A tyrosine on a β-strand was the only aromatic residue at the binding site on ribosome-binding factor A from Lentisphaerota. The rest of the site comprised strands rich in threonine and aliphatic residues, flanking helices and short loops.

Target sequence: MSVDRITRLNALLQRELGQLVVTYVAPEMPGVLITITGVRVASNLRSATVFFSVYGTDAEDQSEKVLALLQKKRALLQSAIATKVLMKYTPVLRFKYDATPARADRVMEILAELQLSEQDSEHNV

Starting minibinder (65 residues): SKRERKIRRIKELLRLIRIKKQSKQDYYKFYVKKGDIEELKRILKIFKKILKRLRIRLKRILAED

The predicted pose of the binder on its target:
């Protein structure tokens, strides 16, 4: 498969898995937001790494719970993408936590606190 | 180069903004259909905060020389 076709497949799977995670996974984790930030299909098309981020209180602790839930739902998610995306093989999904958005969010929160030192009520998320 | 690094940072932020807009729409559709208005309000407030922060960061990077 060409690099352009793999790039398009990555983008398509990211969009579809994003929708599916909100439908099948997010309701079991109230209080956090789960985002699929990228998908990397292996060149043999038999596996795909699915990157996810978590926004919410104690995001790194919650990331372990979200990872466990994604692993529990893996067969469901694989079956669902097989009905939505035409592929020769349904790839085995491997989930990986993407800490980059959480680190950037933490830096922005620290900067906002320093700028608004007399107002500290913004951290109710 | 520093210019190339700046362009990559801009592209990554634009990608993240697009992904967060998609995620917001997916959550909105789900909770509207479920009829859970209180959770919907809470989620939309969070997405507004996230997108505002990403747009501010994008403006800061664009202003760098």
């Amino acid at each position: 498969m060409s690099v352009d076709r793999i790039t398009r497949l990555n983008a398509l799977l990211q969009r579809e898995l994003g929708q599916l995670v909100v439908t099948y996974v997010a309701p079991e984790m109230p209080g956090v937001l789960i985002t699929i930030t990228g998908v990397r299909v292996a060149s043999n098309l038999r596996s795909a790494t699915v990157f996810f981020s978590v926004y919410g209180t104690d995001a790194e602790d919650q990331s372990e719970k979200v990872l466990a839930l994604l692993q529990k739902k893996r067969a469901l998610l694989q079956s669902a993408i097989a009905t939505k995306v035409l592929m020769k093989y349904t790839p085995v999904l491997r989930f990986k936590y993407d800490a980059t958005p959480a680190r950037a969010d933490r830096v922005m929160e620290i900067l906002a606190e320093l700028q608004l030192s007399e107002q500290d009520s913004e951290h109710n998320v | 180069s520093k210019r190339e690094r700046k362009i990559r940072r801009i592209k990554e932020l634009l990608r993240l903004i697009r992904i967060k807009k998609q995620s917001k729409q997916d959550y909105y559709k789900f909770y509207v259909k479920k009829g859970d208005i209180e959770e919907l309000k809470r989620i939309l407030k969070i997405f507004k905060k996230i997108l505002k922060r990403l747009r501010i960061r994008l403006k800061r990077i664009l202003a760098e020389d």

All structures and binding changes described here were predicted by computation, and none was measured. Each candidate was built on the best design so far, called the parent, and compared with it.

## Candidate 1: Y27N

Y27N was computed to be strongly unfavorable. In the parent, this helix 1 tyrosine lay against target V22, A26 and L33 and hydrogen-bonded to the I34 backbone. With asparagine, the binder could not be placed reliably, probably because so short a side chain could neither cover that patch nor reach the backbone.

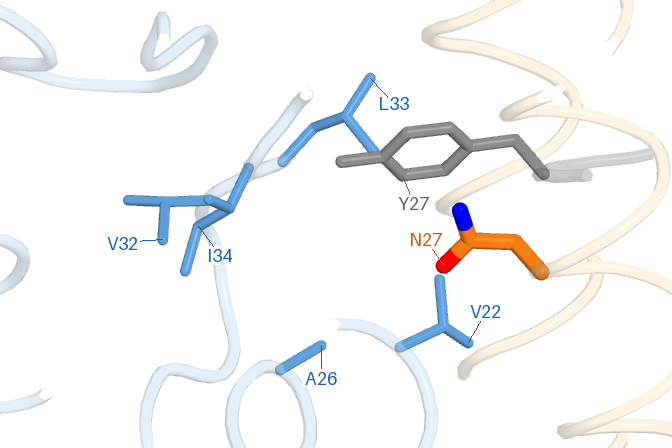
Y27N near target V22, A26, L33 and I34, with the old side chain gray, the new one orange and target residues blue. These views use one predicted model apiece and draw its polar contacts as dashes; some don't hold up in repeat predictions, and the text doesn't count them.

## Candidate 2: F30D/K49Y

F30D/K49Y was heavily disfavored by the calculation. Binder F30 had covered V22, T23 and P27 on a target helix, whereas K49 in helix 2 only grazed target Y55. No dependable binding geometry emerged. A carboxylate facing a largely nonpolar surface was a plausible cause, although neither substitution was tested alone.

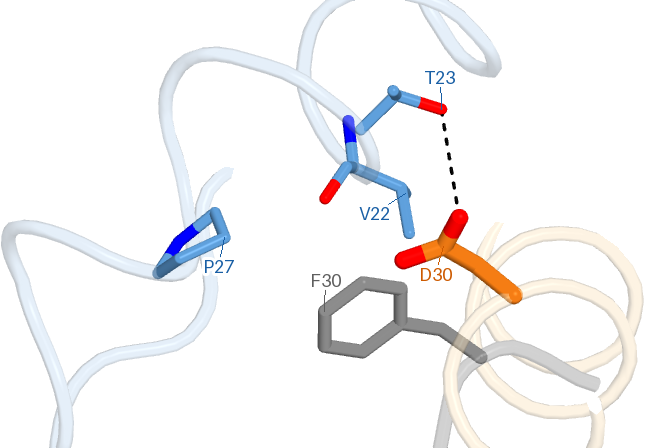
F30D beside target V22, T23 and P27.

## Candidate 3: I19K/R42D

The predicted effect of I19K/R42D was strongly negative. Binder I19 in helix 1 had rested against target Q14 and T37, while R42 in helix 2 had no consistent partner. The modelled complex became uncertain. Burying a lysine may have been costly, but the charge reversal could also have contributed.

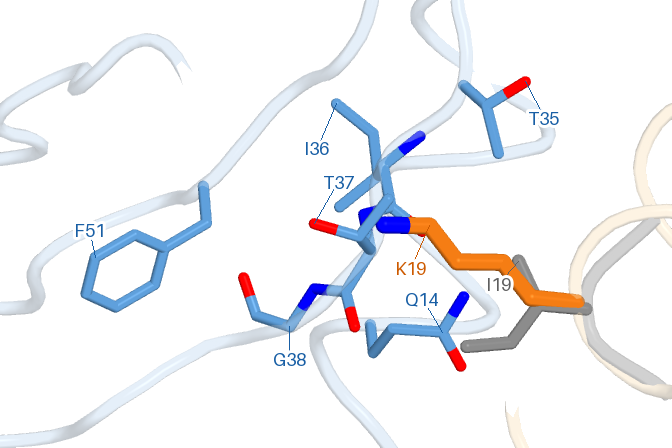
I19K, overlaid on the parent's pose, near target Q14, T35 and T37.

## Candidate 4: D26E

D26E was expected to reduce affinity. Both acids met target Q19 and V22 from helix 1, but the binder shifted with glutamate. Since the charge was conserved, the extra methylene presumably fitted less well against the target helix.

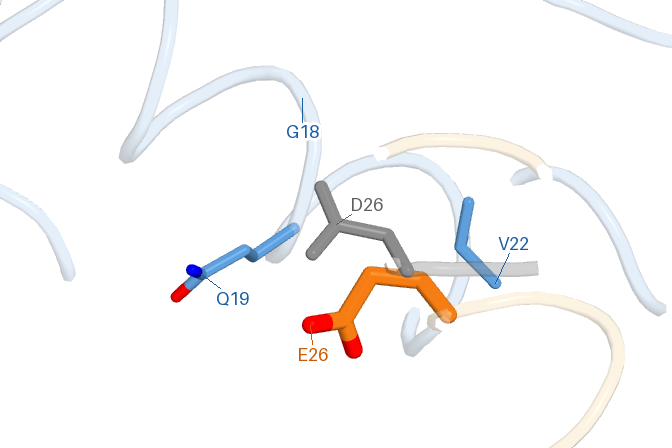
D26E facing target G18, Q19 and V22.

## Candidate 5: I19Y

The calculation disfavored I19Y. Tyrosine kept the contacts with target Q14 and T37, but the binder moved, bringing its L16 against target P101 and its S23 into a hydrogen bond with target T35. These additions did not compensate, suggesting that the ring was too bulky for the original fit.

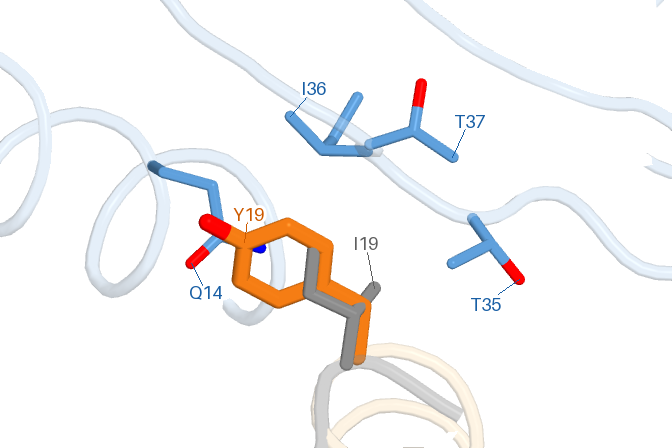
I19Y beside target Q14, T35, I36 and T37.

## Candidate 6: K20H

K20H was computed to be favorable and was carried forward. The helix 1 lysine had hydrogen-bonded to target T35. Histidine instead lay against both T35 and Y55 and hydrogen-bonded to the latter, so a compact polar ring appeared to suit these two hydroxyl-bearing residues. The binder also repositioned, bringing its R60 against target M108.

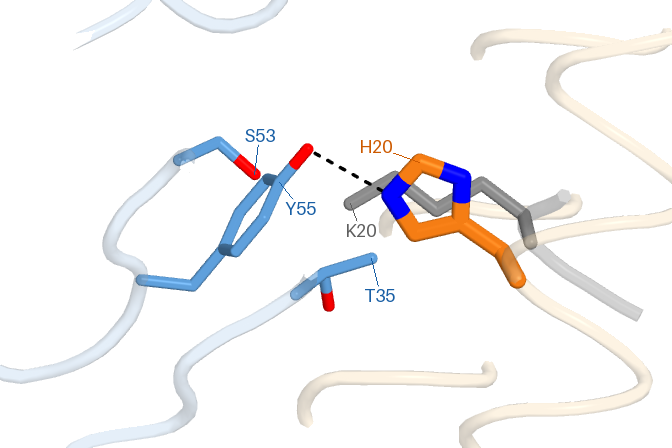
K20H with target T35, S53 and Y55.

## Candidate 7: H20W

For H20W, the predicted effect was negative. Tryptophan still touched target T35 and reached P101, but gave up both the packing and the hydrogen bond with Y55. Histidine's advantage therefore seemed to lie in its size and polar geometry more than in aromaticity.

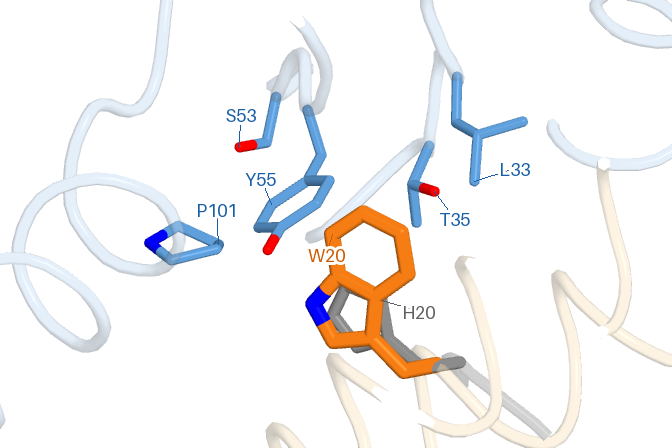
H20W among target L33, T35, Y55 and P101.

## Candidate 8: Y27M

Y27M was expected to reduce affinity sharply. Methionine retained target V22 and L33 but lost A26 and the bond to the I34 backbone. Elsewhere, binder L16 met target T37, and binder D26 left target Q19. A flexible hydrophobic chain was apparently no replacement for a rigid ring bearing a hydrogen-bonding group.

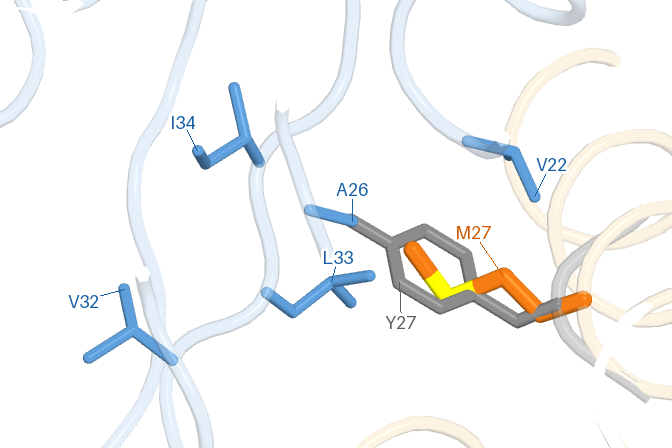
Y27M near target V22, A26, L33 and I34.

## Candidate 9: S23N

S23N was favored by the calculation, and this candidate became the parent. The helix 1 serine had only brushed target I34 and T35, whereas asparagine lay against T35 and hydrogen-bonded to it. The longer polar side chain probably spanned a gap to the strand.

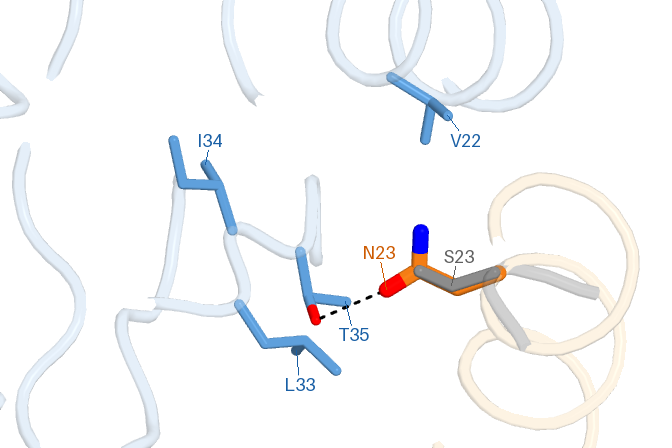
S23N alongside target L33, I34 and T35.

## Candidate 10: Y27W

Y27W was computed to be highly unfavorable. Tryptophan nevertheless preserved the contacts with target V22, A26 and L33 and the I34 backbone bond, and added packing against I34. Binder R42 gained a bond to the target G31 backbone, but binder D26, F30 and E39 lost contact with target V22, T23 and P30, respectively. The larger ring may have fitted at its neighbors' expense.

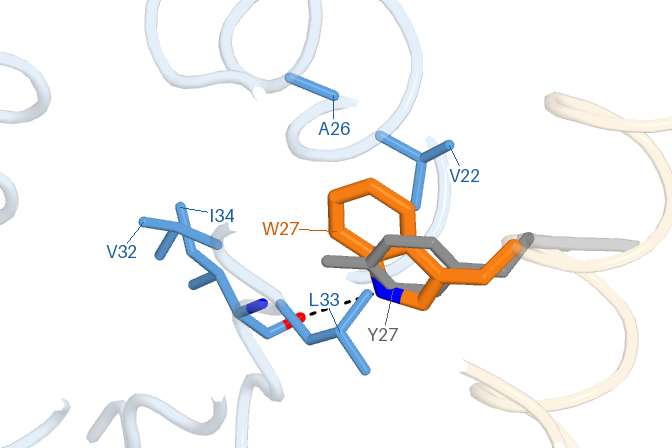
Y27W with target V22, A26, L33 and I34.

## Candidate 11: L13V/I50V

L13V/I50V was expected to enhance affinity, and both substitutions were kept. Position 13 in helix 1 had no persistent target contact with either residue, while position 50 in helix 2 stayed against target Y55. Binder L16 gained contact with target T37. The smaller side chains may have let the helices settle, but the contacts did not clearly explain the gain or assign it to either change.

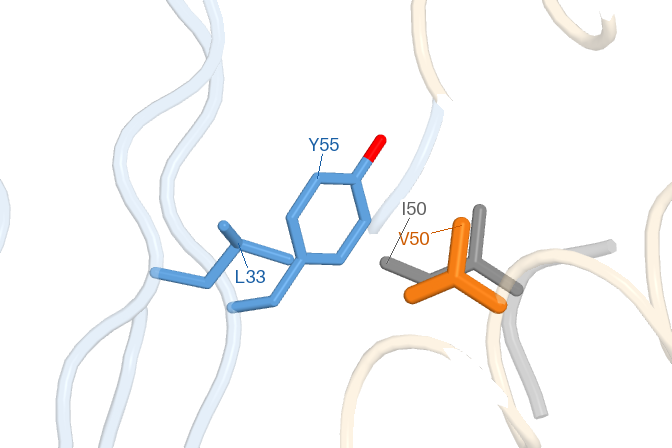
I50V next to target L33 and Y55.

## Candidate 12: E39Y/I43W

The calculation strongly disfavored E39Y/I43W, both in helix 2. Binder E39 had touched target P30 and hydrogen-bonded to the G31 backbone, whereas tyrosine scarcely reached P30. Binder I43 had only skimmed target V32 and L33, while tryptophan engaged P30 and L33 and bonded to the V32 backbone. Loss of the glutamate's bond or crowding of the target loop could have been responsible.

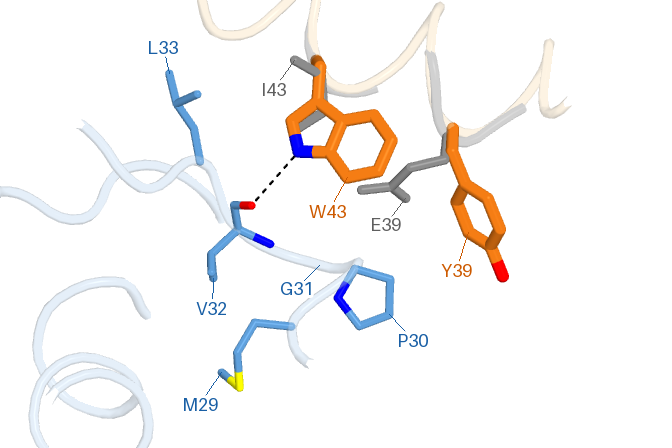
I43W and E39Y beside target P30, G31, V32 and L33.

## Candidate 13: D36G

D36G was computed to be roughly neutral and was not retained. Neither residue at this binder loop position made lasting contact with the target, consistent with the lack of effect.

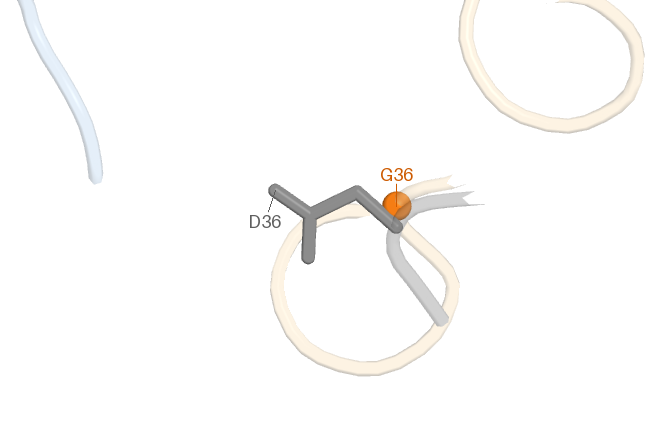
D36G, with no target residue near enough to be drawn.

## Candidate 14: R15T

The predicted effect of R15T was negligible, leaving the parent unchanged. The helix 1 arginine had hydrogen-bonded to the target T37 backbone, and threonine formed no stable replacement contact. That bond probably contributed little, as is common for flexible side chains competing with water.

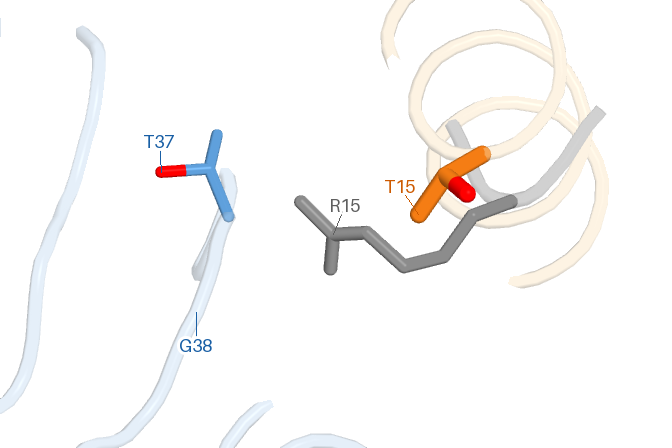
R15T near target T37 and G38.

## Candidate 15: D26F/I43W

D26F/I43W was expected to reduce affinity greatly. Phenylalanine added target R15 and G18 to the aspartate's contacts with Q19 and V22, and tryptophan spread across target P30 through L33. The binder shifted, forming hydrogen bonds from its Q22 and N23 to target Q14 and the I34 backbone. However, binder H20 lost its bond to target Y55, and binder L16 and I19 parted from target T37 and Q14. The combined bulk seemed to displace more valuable interactions than it created.

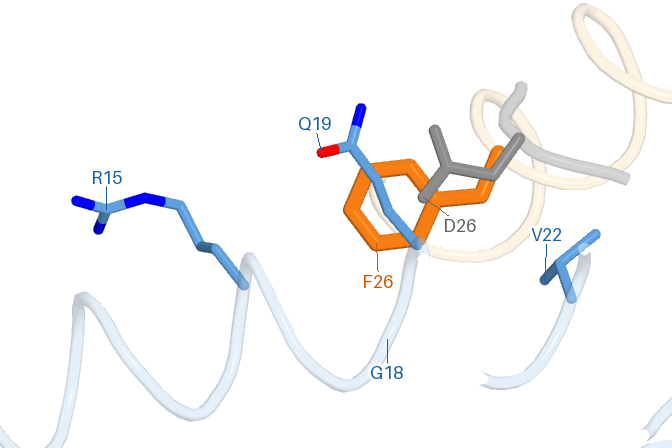
D26F facing target R15, G18, Q19 and V22.

## Candidate 16: Q25K/F30L

Q25K/F30L was neither favored nor disfavored by the calculation and was not adopted. Position 25 in helix 1 remained without a regular target partner. Leucine at position 30 kept target V22 and P27 but lost T23, suggesting that the aromatic ring was dispensable.

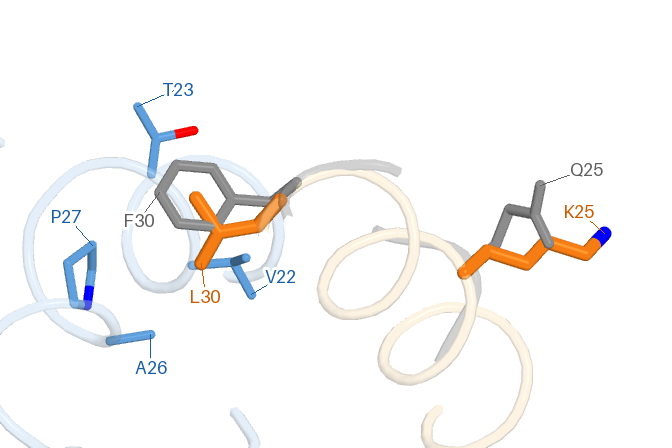
F30L and Q25K with target V22, T23, A26 and P27.

## Candidate 17: F30V

F30V was expected to leave affinity about the same, so the parent was kept. Of phenylalanine's partners, valine retained only target V22, while binder Y31 gained a hydrogen bond to the target A26 backbone. A smaller nonpolar residue appeared sufficient, perhaps helped by that bond.

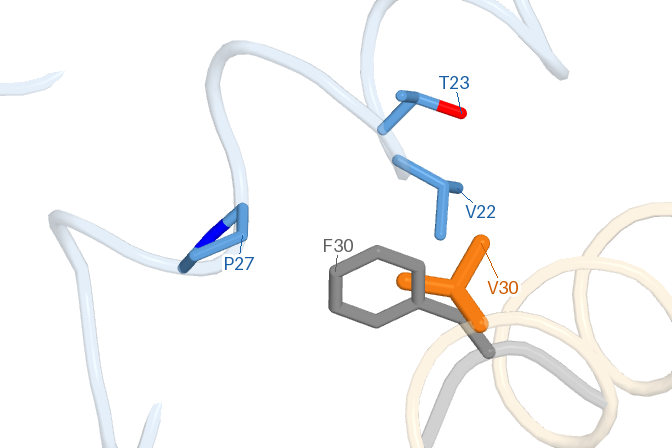
F30V beside target V22, T23 and P27.

## Candidate 18: I19Y/V50Y

I19Y/V50Y had a large negative predicted effect. Binder Y19 hydrogen-bonded to target Q14 but lacked isoleucine's contact with T37. Binder Y50, like valine, lay against target Y55, and binder D26 lost target V22. I19Y alone had been disfavored in an earlier parent, and a second large ring may have compounded the poor fit.

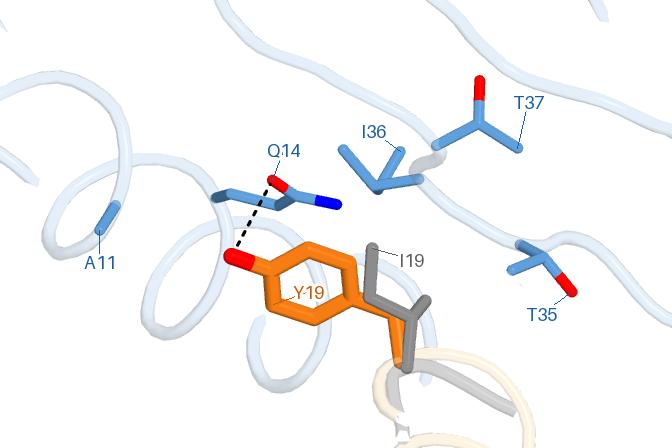
I19Y near target A11, Q14, T35 and T37.

## Final design and target preferences

The best design was candidate 11, which carried L13V/K20H/S23N/I50V and was computed to be far more favorable than the start.

Final sequence: SKRERKIRRIKEVLRLIRIHKQNKQDYYKFYVKKGDIEELKRILKIFKKVLKRLRIRLKRILAED

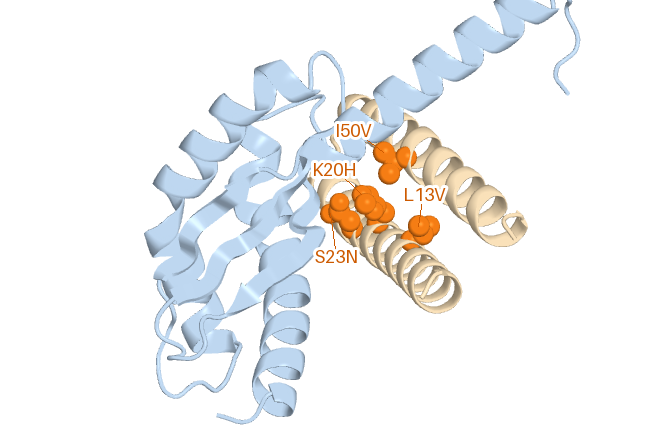
The final complex, with the target pale blue, the binder pale orange and side chains that differ from the start as orange spheres.

The predictions favored an interface centered on binder helix 1. Position 27 called for tyrosine, which covered target V22, A26 and L33 while bonding to the I34 backbone. Along the target strands, modest polar residues were preferred: histidine at binder position 20 for target T35 and Y55, and asparagine at 23 for T35. Isoleucine at 19 and aspartate at 26 outranked their longer replacements, while position 30 accepted nonpolar residues of several sizes.

On helix 2, the favored design placed a small hydrophobic residue, V50, against target Y55, and E39 against the target's P30–G31 loop. Binder R53 and R57 formed salt bridges with target D105, although neither was varied. The calculations argued against replacing binder Y27 or enlarging positions 19, 20 and 26. Less certainly, because the evidence came from paired substitutions, they also disfavored charge at 19 or 30 and large aromatic residues at 39, 43 or 50.